# Side-chain changes in a minibinder against a Cache domain protein

The target was a single Cache domain-containing protein from Burkholderiales, and the binder was a helical miniprotein of 84 residues.

Target sequence: MKRTVLKLTAGLAFGLMFAGSAVAADSGTKPEAIALAKKAAAMYAAQGQEKTYAEINNKNGQFIDRDMYVFVLNTAGNVTAHGANHNLIGKPLLNLKDADGKLFAQELIAVIKSGKSGWVDYKWPNPVTKQIEAKTTYVEPAGDIGFAVGIYK

Starting binder sequence: SEEQERERRAIRRLLRELRRMLEGGKVEPKTLLFQALNLLDSYEDVEAAAEEEEAEELEEIRREIEELFREIREALEREAREEQ

The predicted pose of the binder on its target:
């Protein structure tokens, strides 16, 4: 009892919390990416395209989490929703190369067409660090679209 | 704030990287366009959170971003002419 109360009043939590919170908060994991993509797909199945895309596009919404965001790609290679960058909505990715020359959208499309979830590796800016980093993106297929969430290495 | 300053430094770092890629000529202009769209989105988020005393620095960054987009657009136009 006395030890617990003393630790609650100590300044230790303030200093460690500030340092720890600043460092530990920035990185999504593979299980978290899968969960976020499945959450978007579940909302799509339950509430339809209009409501789901609006929530994906909401930068203060439930589909933005640290450096993770959801985007939607169709089998033609067009972005139909994007949590981090609204300037990408409606843009064709089919023949786009990443900074290393990889045609990454063709691999994303292949996962969607397979009907089975999977991961695709490419280079893309991290919305938190704002730097081009190695990204692995989980794709949850739903018919002719996929809900995609990436994590950064 | 310290967070806002860190974000401005990160934006300037990406801006410098994209300029190096453009000058080097080895990365396709279309790839640079999409990376510049990500840079623009990051700038817009930082601008929305900024205080008045940061306005001059942000205006300078905005002008540099606009110049980058102009240069990328010119590179895309050159590429299109060469494909004729």
């Amino acid at each position: 009892m006395k030890r617990t109360v003393l630790k609650l009043t100590a300044g230790l939590a303030f200093g460690l919390m500030f340092a720890g919170s600043a460092v530990a908060a920035d990185s999504g994991t593979k299980p978290e990416a899968i969960a976020l993509a499945k959450k978007a797909a579940a909302m799509y199945a339950a509430q339809g395209q209009e409501k789901t895309y609006a929530e994906i596009n909401n930068k203060n919404g439930q589909f933005i989490d640290r450096d993770m965001y959801v985007f939607v790609l169709n089998t033609a290679g067009n972005v139909t929703a994007h949590g981090a960058n609204h300037n990408l909505i409606g843009k064709p990715l089919l023949n786009l190369k990443d900074a290393d020359g990889k045609l990454f959208a063709q691999e994303l499309i292949a996962v969607i067409k397979s009907g089975k979830s999977g991961w695709v590796d490419y280079k893309w800016p991290n919305p938190v660090t704002k730097q081009i980093e190695a990204k692995t993106t989980y794709v949850e297929p739903a018919g002719d679209i996929g809900f995609a969430v990436g994590i950064y290495k | 704030s310290e967070e806002q300053e860190r974000e401005r430094r990160a934006i300037r770092r990406l801006l410098r990287e994209l300029r190096r890629m453009l000058e080097g000529g080895k990365v396709e202009p279309k790839t640079l366009l999409f990376q510049a769209l990500n840079l623009l989105d990051s700038y817009e988020d930082v601008e929305a959170a900024a205080e008045e005393e940061e306005a001059e620095e942000l205006e300078e960054i905005r002008r540099e971003i606009e110049e980058l987009f102009r240069e990328i657009r010119e590179a895309l136009e050159r590429e299109a002419r060469e494909e004729q």

The site combined a nonpolar surface (target L88, L93, L96, W124, P125 and I132) with polar residues such as N85 and N87 and several lysines, including K59, K97 and K130. The binder faced it mainly with its first two helices. All structures and outcomes described here were computed, and none was tested by experiment. Each trial made one change to the current lead, the best design up to that point.

## Trial 1: R13->G

R13->G, in the binder's first helix, was predicted to weaken binding. The arginine had rested against target Q131, whereas glycine made no lasting contact. The binder also shifted on the target, and its E44 gained a hydrogen bond to target N87. Lost side-chain contact and glycine's tendency to loosen helices may both have contributed. The starting design remained the lead.

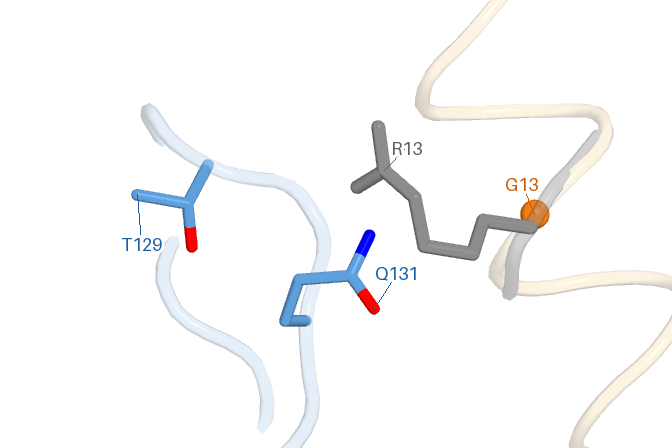
R13->G near target T129 and Q131, with the old side chain in gray, the new one in orange and target residues in blue. These views use one predicted model apiece and draw its polar contacts as dashes; a bond that most other predictions lack is treated as absent in the text.

## Trial 2: D41->T

D41->T, in the second helix, was predicted to boost binding, and the variant became the current lead. Aspartate had formed a salt bridge with target K59 and touched N85. Threonine gave up the salt bridge, stayed against N85 and hydrogen-bonded to both N85 and N87. A neutral polar group apparently suited these target amides better than a charged one.

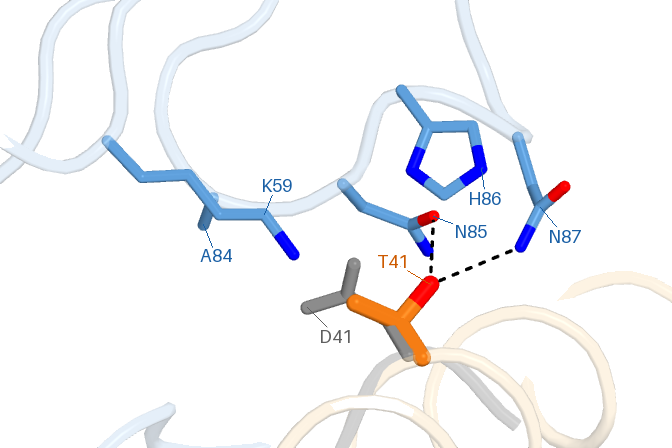
D41->T with target K59, A84, N85, H86 and N87.

## Trial 3: K30->I

K30->I made a much poorer predicted binder and was discarded. Both side chains lay against target L96 from the start of the second helix, so the contacts did not explain the loss. One possibility is that this position needed a long, flexible chain with a charged tip, which short, branched isoleucine could not supply.

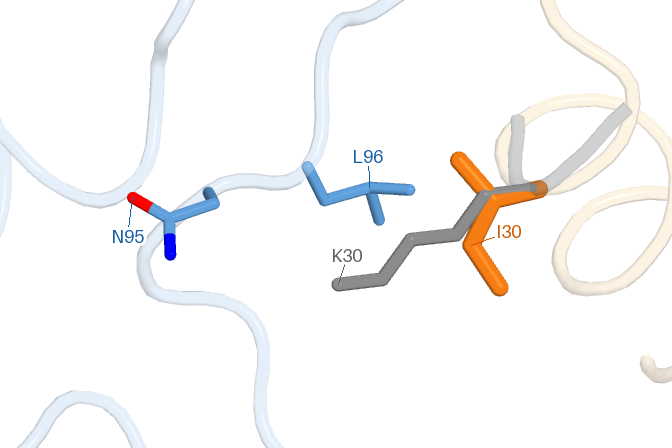
K30->I beside target N95 and L96.

## Trial 4: Q35->F

With Q35->F, the design was predicted to bind more tightly, and the change was kept. Glutamine, in the second helix, had touched target W124, P125 and I132. Phenylalanine retained these partners and added A99. Target W124 also gained contact with binder F34 while losing it with N38. An aromatic ring probably matched this nonpolar patch better than a polar amide had.

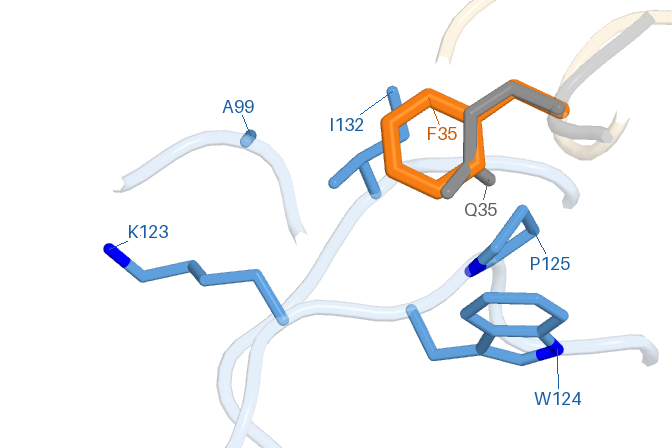
Q35->F among target A99, K123, W124, P125 and I132.

## Trial 5: E54->D

E54->D left predicted binding about the same and was not adopted. The position lay in the third helix, where neither residue had a persistent contact with the target. Shortening the side chain while keeping its charge had little apparent consequence there.

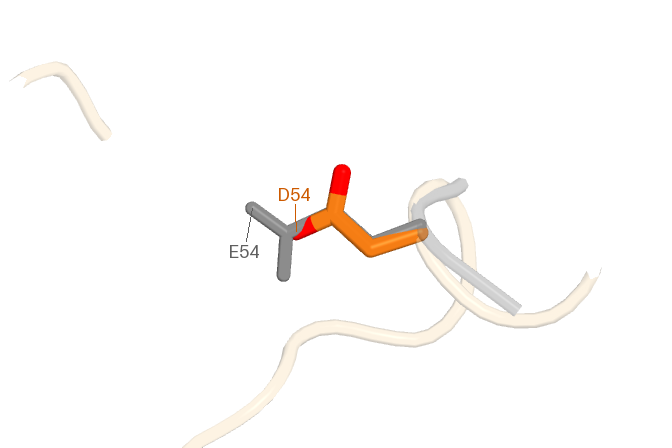
E54->D, with no target residue near enough to be drawn.

## Trial 6: L14->F

L14->F was predicted to strengthen binding and joined T41 and F35 in the current lead. From the first helix, leucine had reached only target I132, while phenylalanine also met P125 and K130. Binder A10 and R13 let go of target Q131, and R13 hydrogen-bonded to the backbone of T129. The larger ring likely covered more of the nonpolar surface that binder F35 also used.

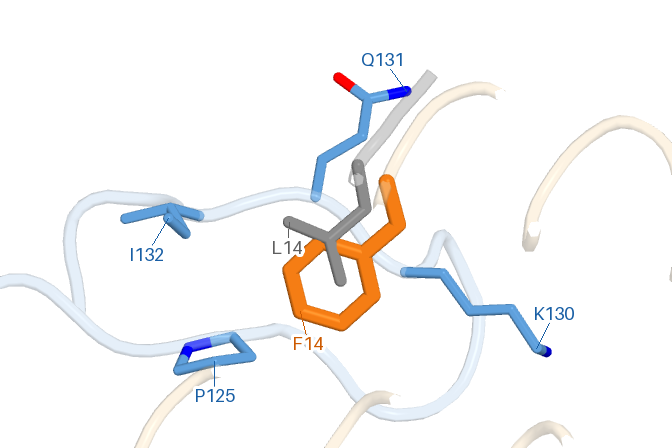
L14->F with target P125, K130, Q131 and I132.

## Trial 7: L37->K

L37->K was predicted to diminish binding, so leucine stayed. In the second helix, leucine had leaned on target N87 and L88, with its backbone hydrogen-bonded to N85. Lysine kept only the L88 contact. Elsewhere, binder R13 lost its bond to target T129, and binder T31 no longer nestled against K97. A flexible, charged chain seemed to fit this spot less well than a compact hydrophobic one.

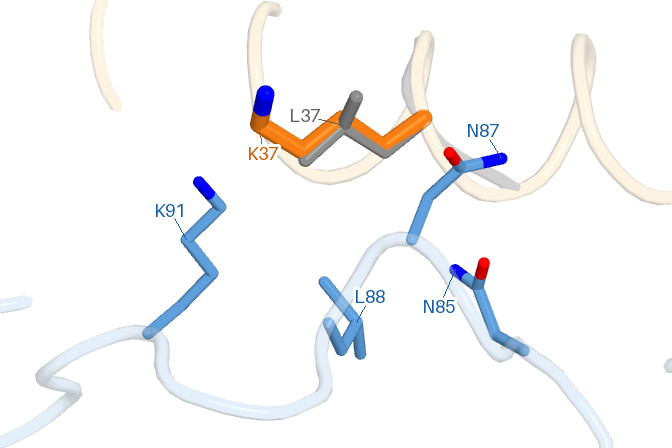
L37->K near target N85, N87, L88 and K91.

## Trial 8: F35->W

The F35->W variant was far inferior by the score and was dropped. Tryptophan touched all of phenylalanine's target partners, A99, W124, P125 and I132, and reached K123 too. However, binder I11, R13 and V27 lost contacts with target K130, T129 and A99, respectively. The double ring may have been too bulky to let the surrounding interface settle.

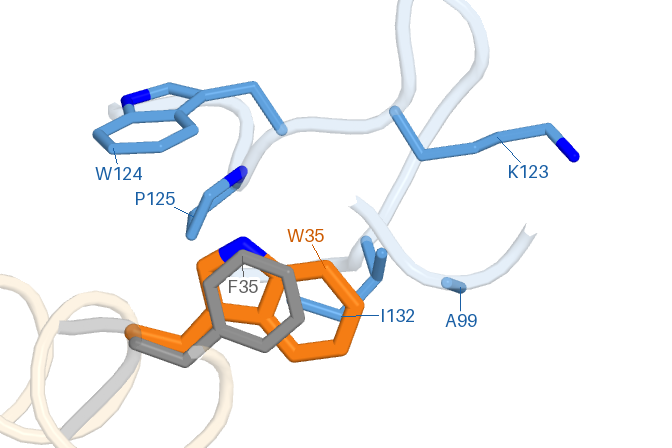
F35->W with target A99, K123, W124, P125 and I132.

## Trial 9: A10->K

A10->K had little effect on predicted binding, and the lead stood. Like alanine, lysine touched target K130 from the first helix. It added a hydrogen bond to the backbone of V128, while binder R13 regained contact with target Q131. The new bond may have been worth little because water competes well for such polar groups.

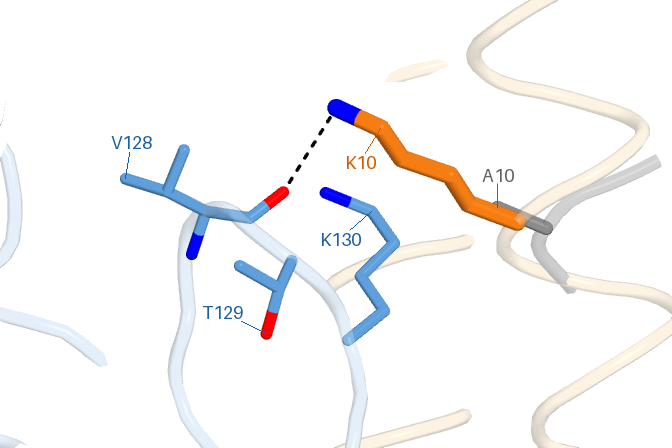
A10->K beside target V128, T129 and K130.

## Trial 10: L37->D

The design with L37->D was predicted to bind more weakly and was set aside. Aspartate hydrogen-bonded to target N85 and N87 but lost leucine's contact with L88. Binder N38 lost its bond to N85, and T41 sat less closely against that residue. In the first helix, A10 and R13 bonded to target Q131 as R13 released T129. The new polar contacts apparently could not replace leucine's nonpolar fit.

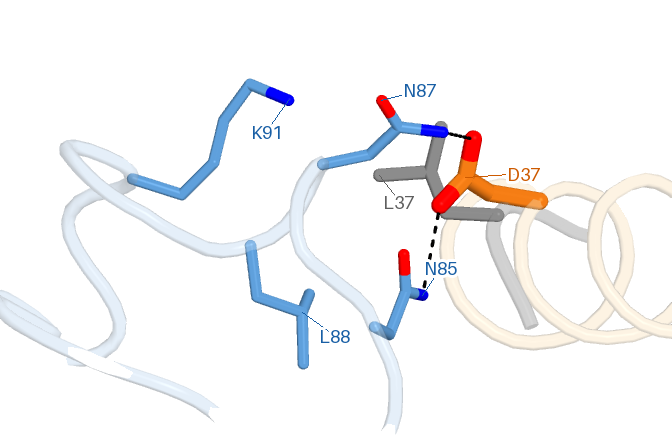
L37->D with target N85, N87, L88 and K91.

## Trial 11: T41->N

T41->N gave a comparable predicted binder, and threonine was retained. Asparagine still touched target N85 but exchanged the hydrogen bonds to N85 and N87 for bonds to K59 and the backbone of A84. Binder E44 gained a bond to target N87, while V27, L37 and N38 each lost a contact. Since threonine had outperformed aspartate, neutral polarity seemed to matter more here than the exact partners.

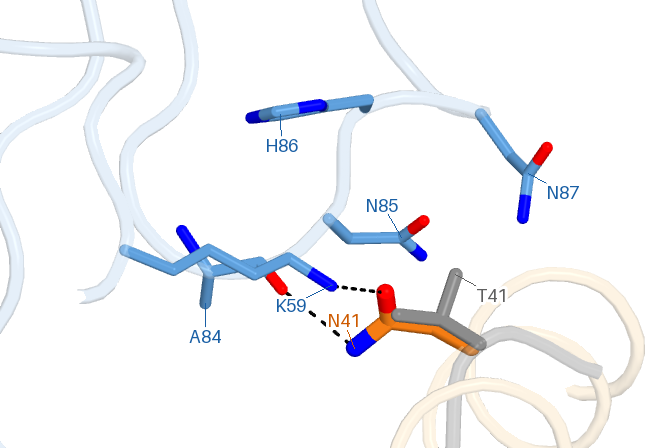
T41->N among target K59, A84, N85, H86 and N87.

## Trial 12: N38->W

N38->W was about level with the current lead by the score and was not carried forward. Asparagine, in the second helix, had hydrogen-bonded to target N85 and touched P125. Tryptophan lost that bond but spread across Y69, H82, A84, N85, L88, W124, P125 and P127. Binder E44 gained a bond to target N87, and T31 eased away from K97. The contacts left unclear why so much added coverage brought no predicted gain.

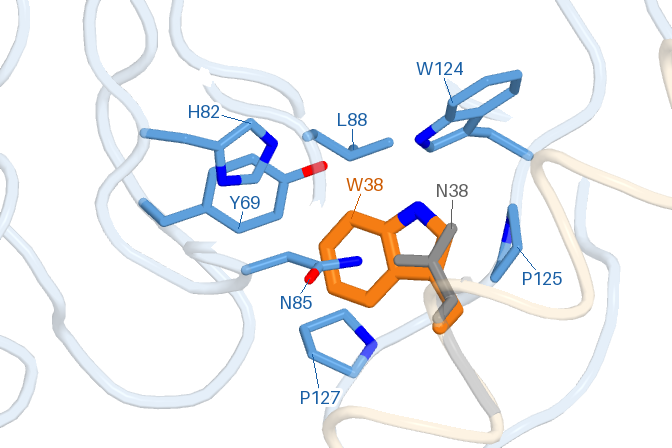
N38->W with target Y69, H82, N85, L88, W124, P125 and P127.

## Trial 13: L37->A

L37->A yielded a poorer predicted binder and was rejected. Alanine preserved the backbone hydrogen bond to target N85 but was too short to reach N87 or L88, and binder T31 again loosened against target K97. Because alanine added no charge, this result suggested that leucine's hydrophobic bulk was useful in itself.

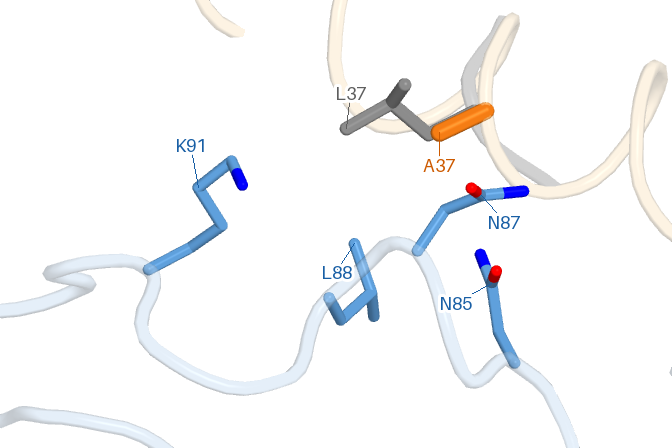
L37->A near target N85, N87, L88 and K91.

## Trial 14: F14->E

F14->E was predicted to weaken binding greatly, so phenylalanine remained. Glutamate still touched target K130 and I132 and added Q131, but it lost P125 and formed no salt bridge with the lysine. Binder I11 also lost contact with K130, and E44 lost its bond to target H86. Replacing a ring with a carboxylate beside nonpolar I132 probably sacrificed hydrophobic contact and shielded a charge from water.

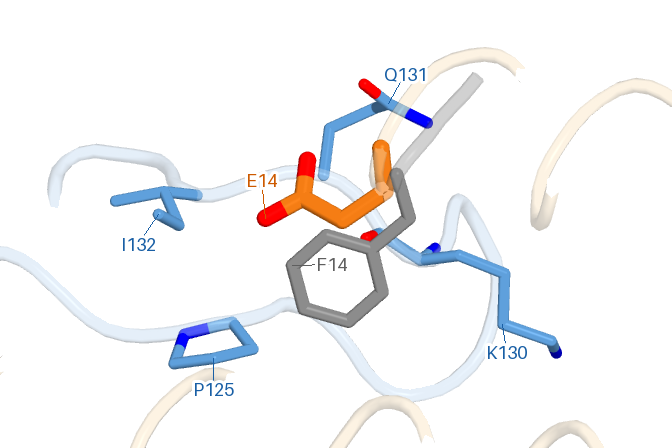
F14->E with target P125, K130, Q131 and I132.

## Trial 15: K30->R

Predicted binding was essentially unchanged by K30->R, and the lead kept its lysine. Arginine maintained the contact with target L96 and added a hydrogen bond to the backbone of P92. Set beside the isoleucine result, this suggested a preference for a long, positively charged side chain, although length and charge were not tested separately.

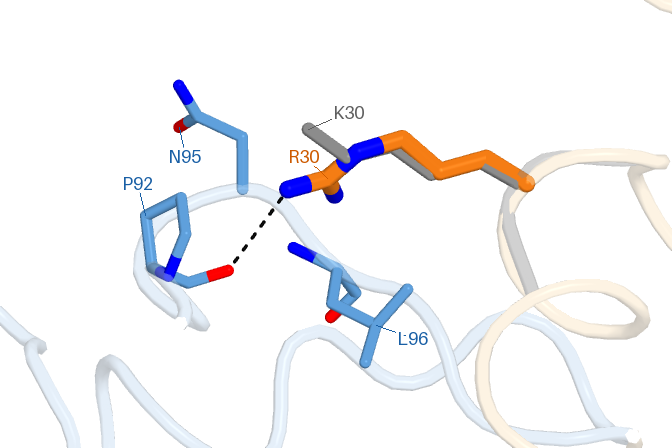
K30->R beside target P92, N95 and L96.

## Trial 16: N38->L

N38->L was predicted to bind about as tightly as the current lead and was not kept. Leucine traded asparagine's bond to target N85 and contact with P125 for contacts with P127 and K130. Binder I11, R13 and T31 each lost a contact as well. With an amide, an aromatic ring and an aliphatic chain faring alike, position 38 appeared tolerant.

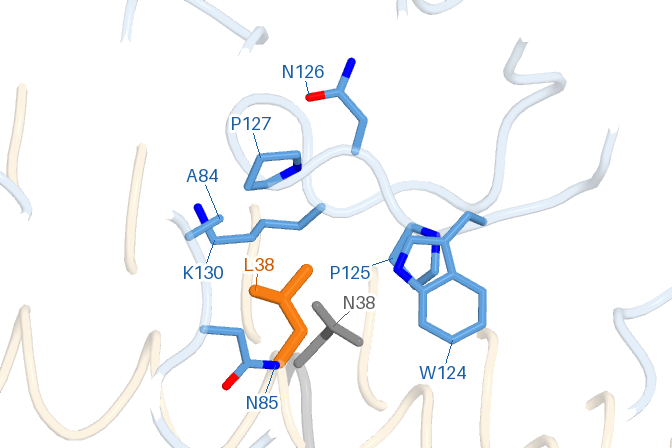
N38->L among target A84, N85, W124, P125, N126, P127 and K130.

## Trial 17: S42->N

S42->N made no clear difference to predicted binding, and serine stayed. Both residues touched target K130 from the second helix, and the only loss was binder T31's snug fit against target K97. One small polar side chain seemed to serve as well as the other.

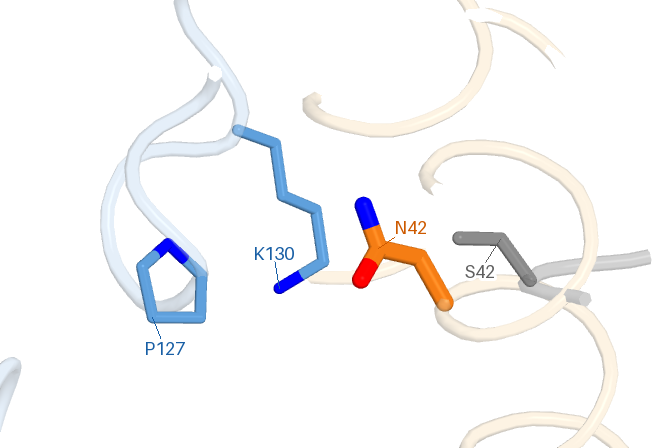
S42->N near target P127 and K130.

## The final design and what the target favored

The best design carried D41->T, Q35->F and L14->F. It was a far better predicted binder than the starting design, and its interface was modelled with confidence.

Final binder sequence: SEEQERERRAIRRFLRELRRMLEGGKVEPKTLLFFALNLLTSYEDVEAAAEEEEAEELEEIRREIEELFREIREALEREAREEQ

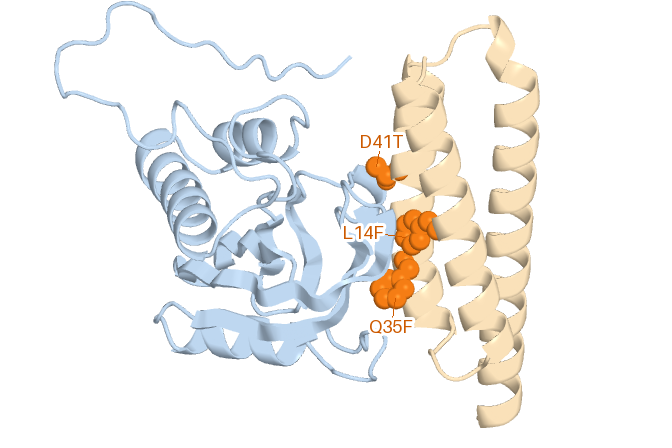
The final complex, with the target in pale blue, the binder in pale orange and the side chains that differ from the start as orange spheres.

The predictions favored phenylalanine at binder positions 14 and 35, together covering target P125 and I132, and leucine at 37 against target N87 and L88. They favored a neutral polar residue, threonine or asparagine, at 41 near target N85, and lysine or arginine at 30 beside target L96. Binder positions 10, 38, 42 and 54 tolerated the substitutions tried.

Other binder residues supported the modelled interface but were never varied. F34 lay against target L88, K91, L93, L96 and W124, and T31 hydrogen-bonded to the backbone of K97. E7, E28 and D45 formed salt bridges with target K130, K97 and K59, respectively.

The predictions argued against glycine in place of binder R13, glutamate at 14, isoleucine at 30, tryptophan at 35, and a charged or very small residue at 37. Overall, they favored nonpolar side chains sized to fit the target's nonpolar surface, while extra contacts or hydrogen bonds alone were no guarantee of tighter predicted binding.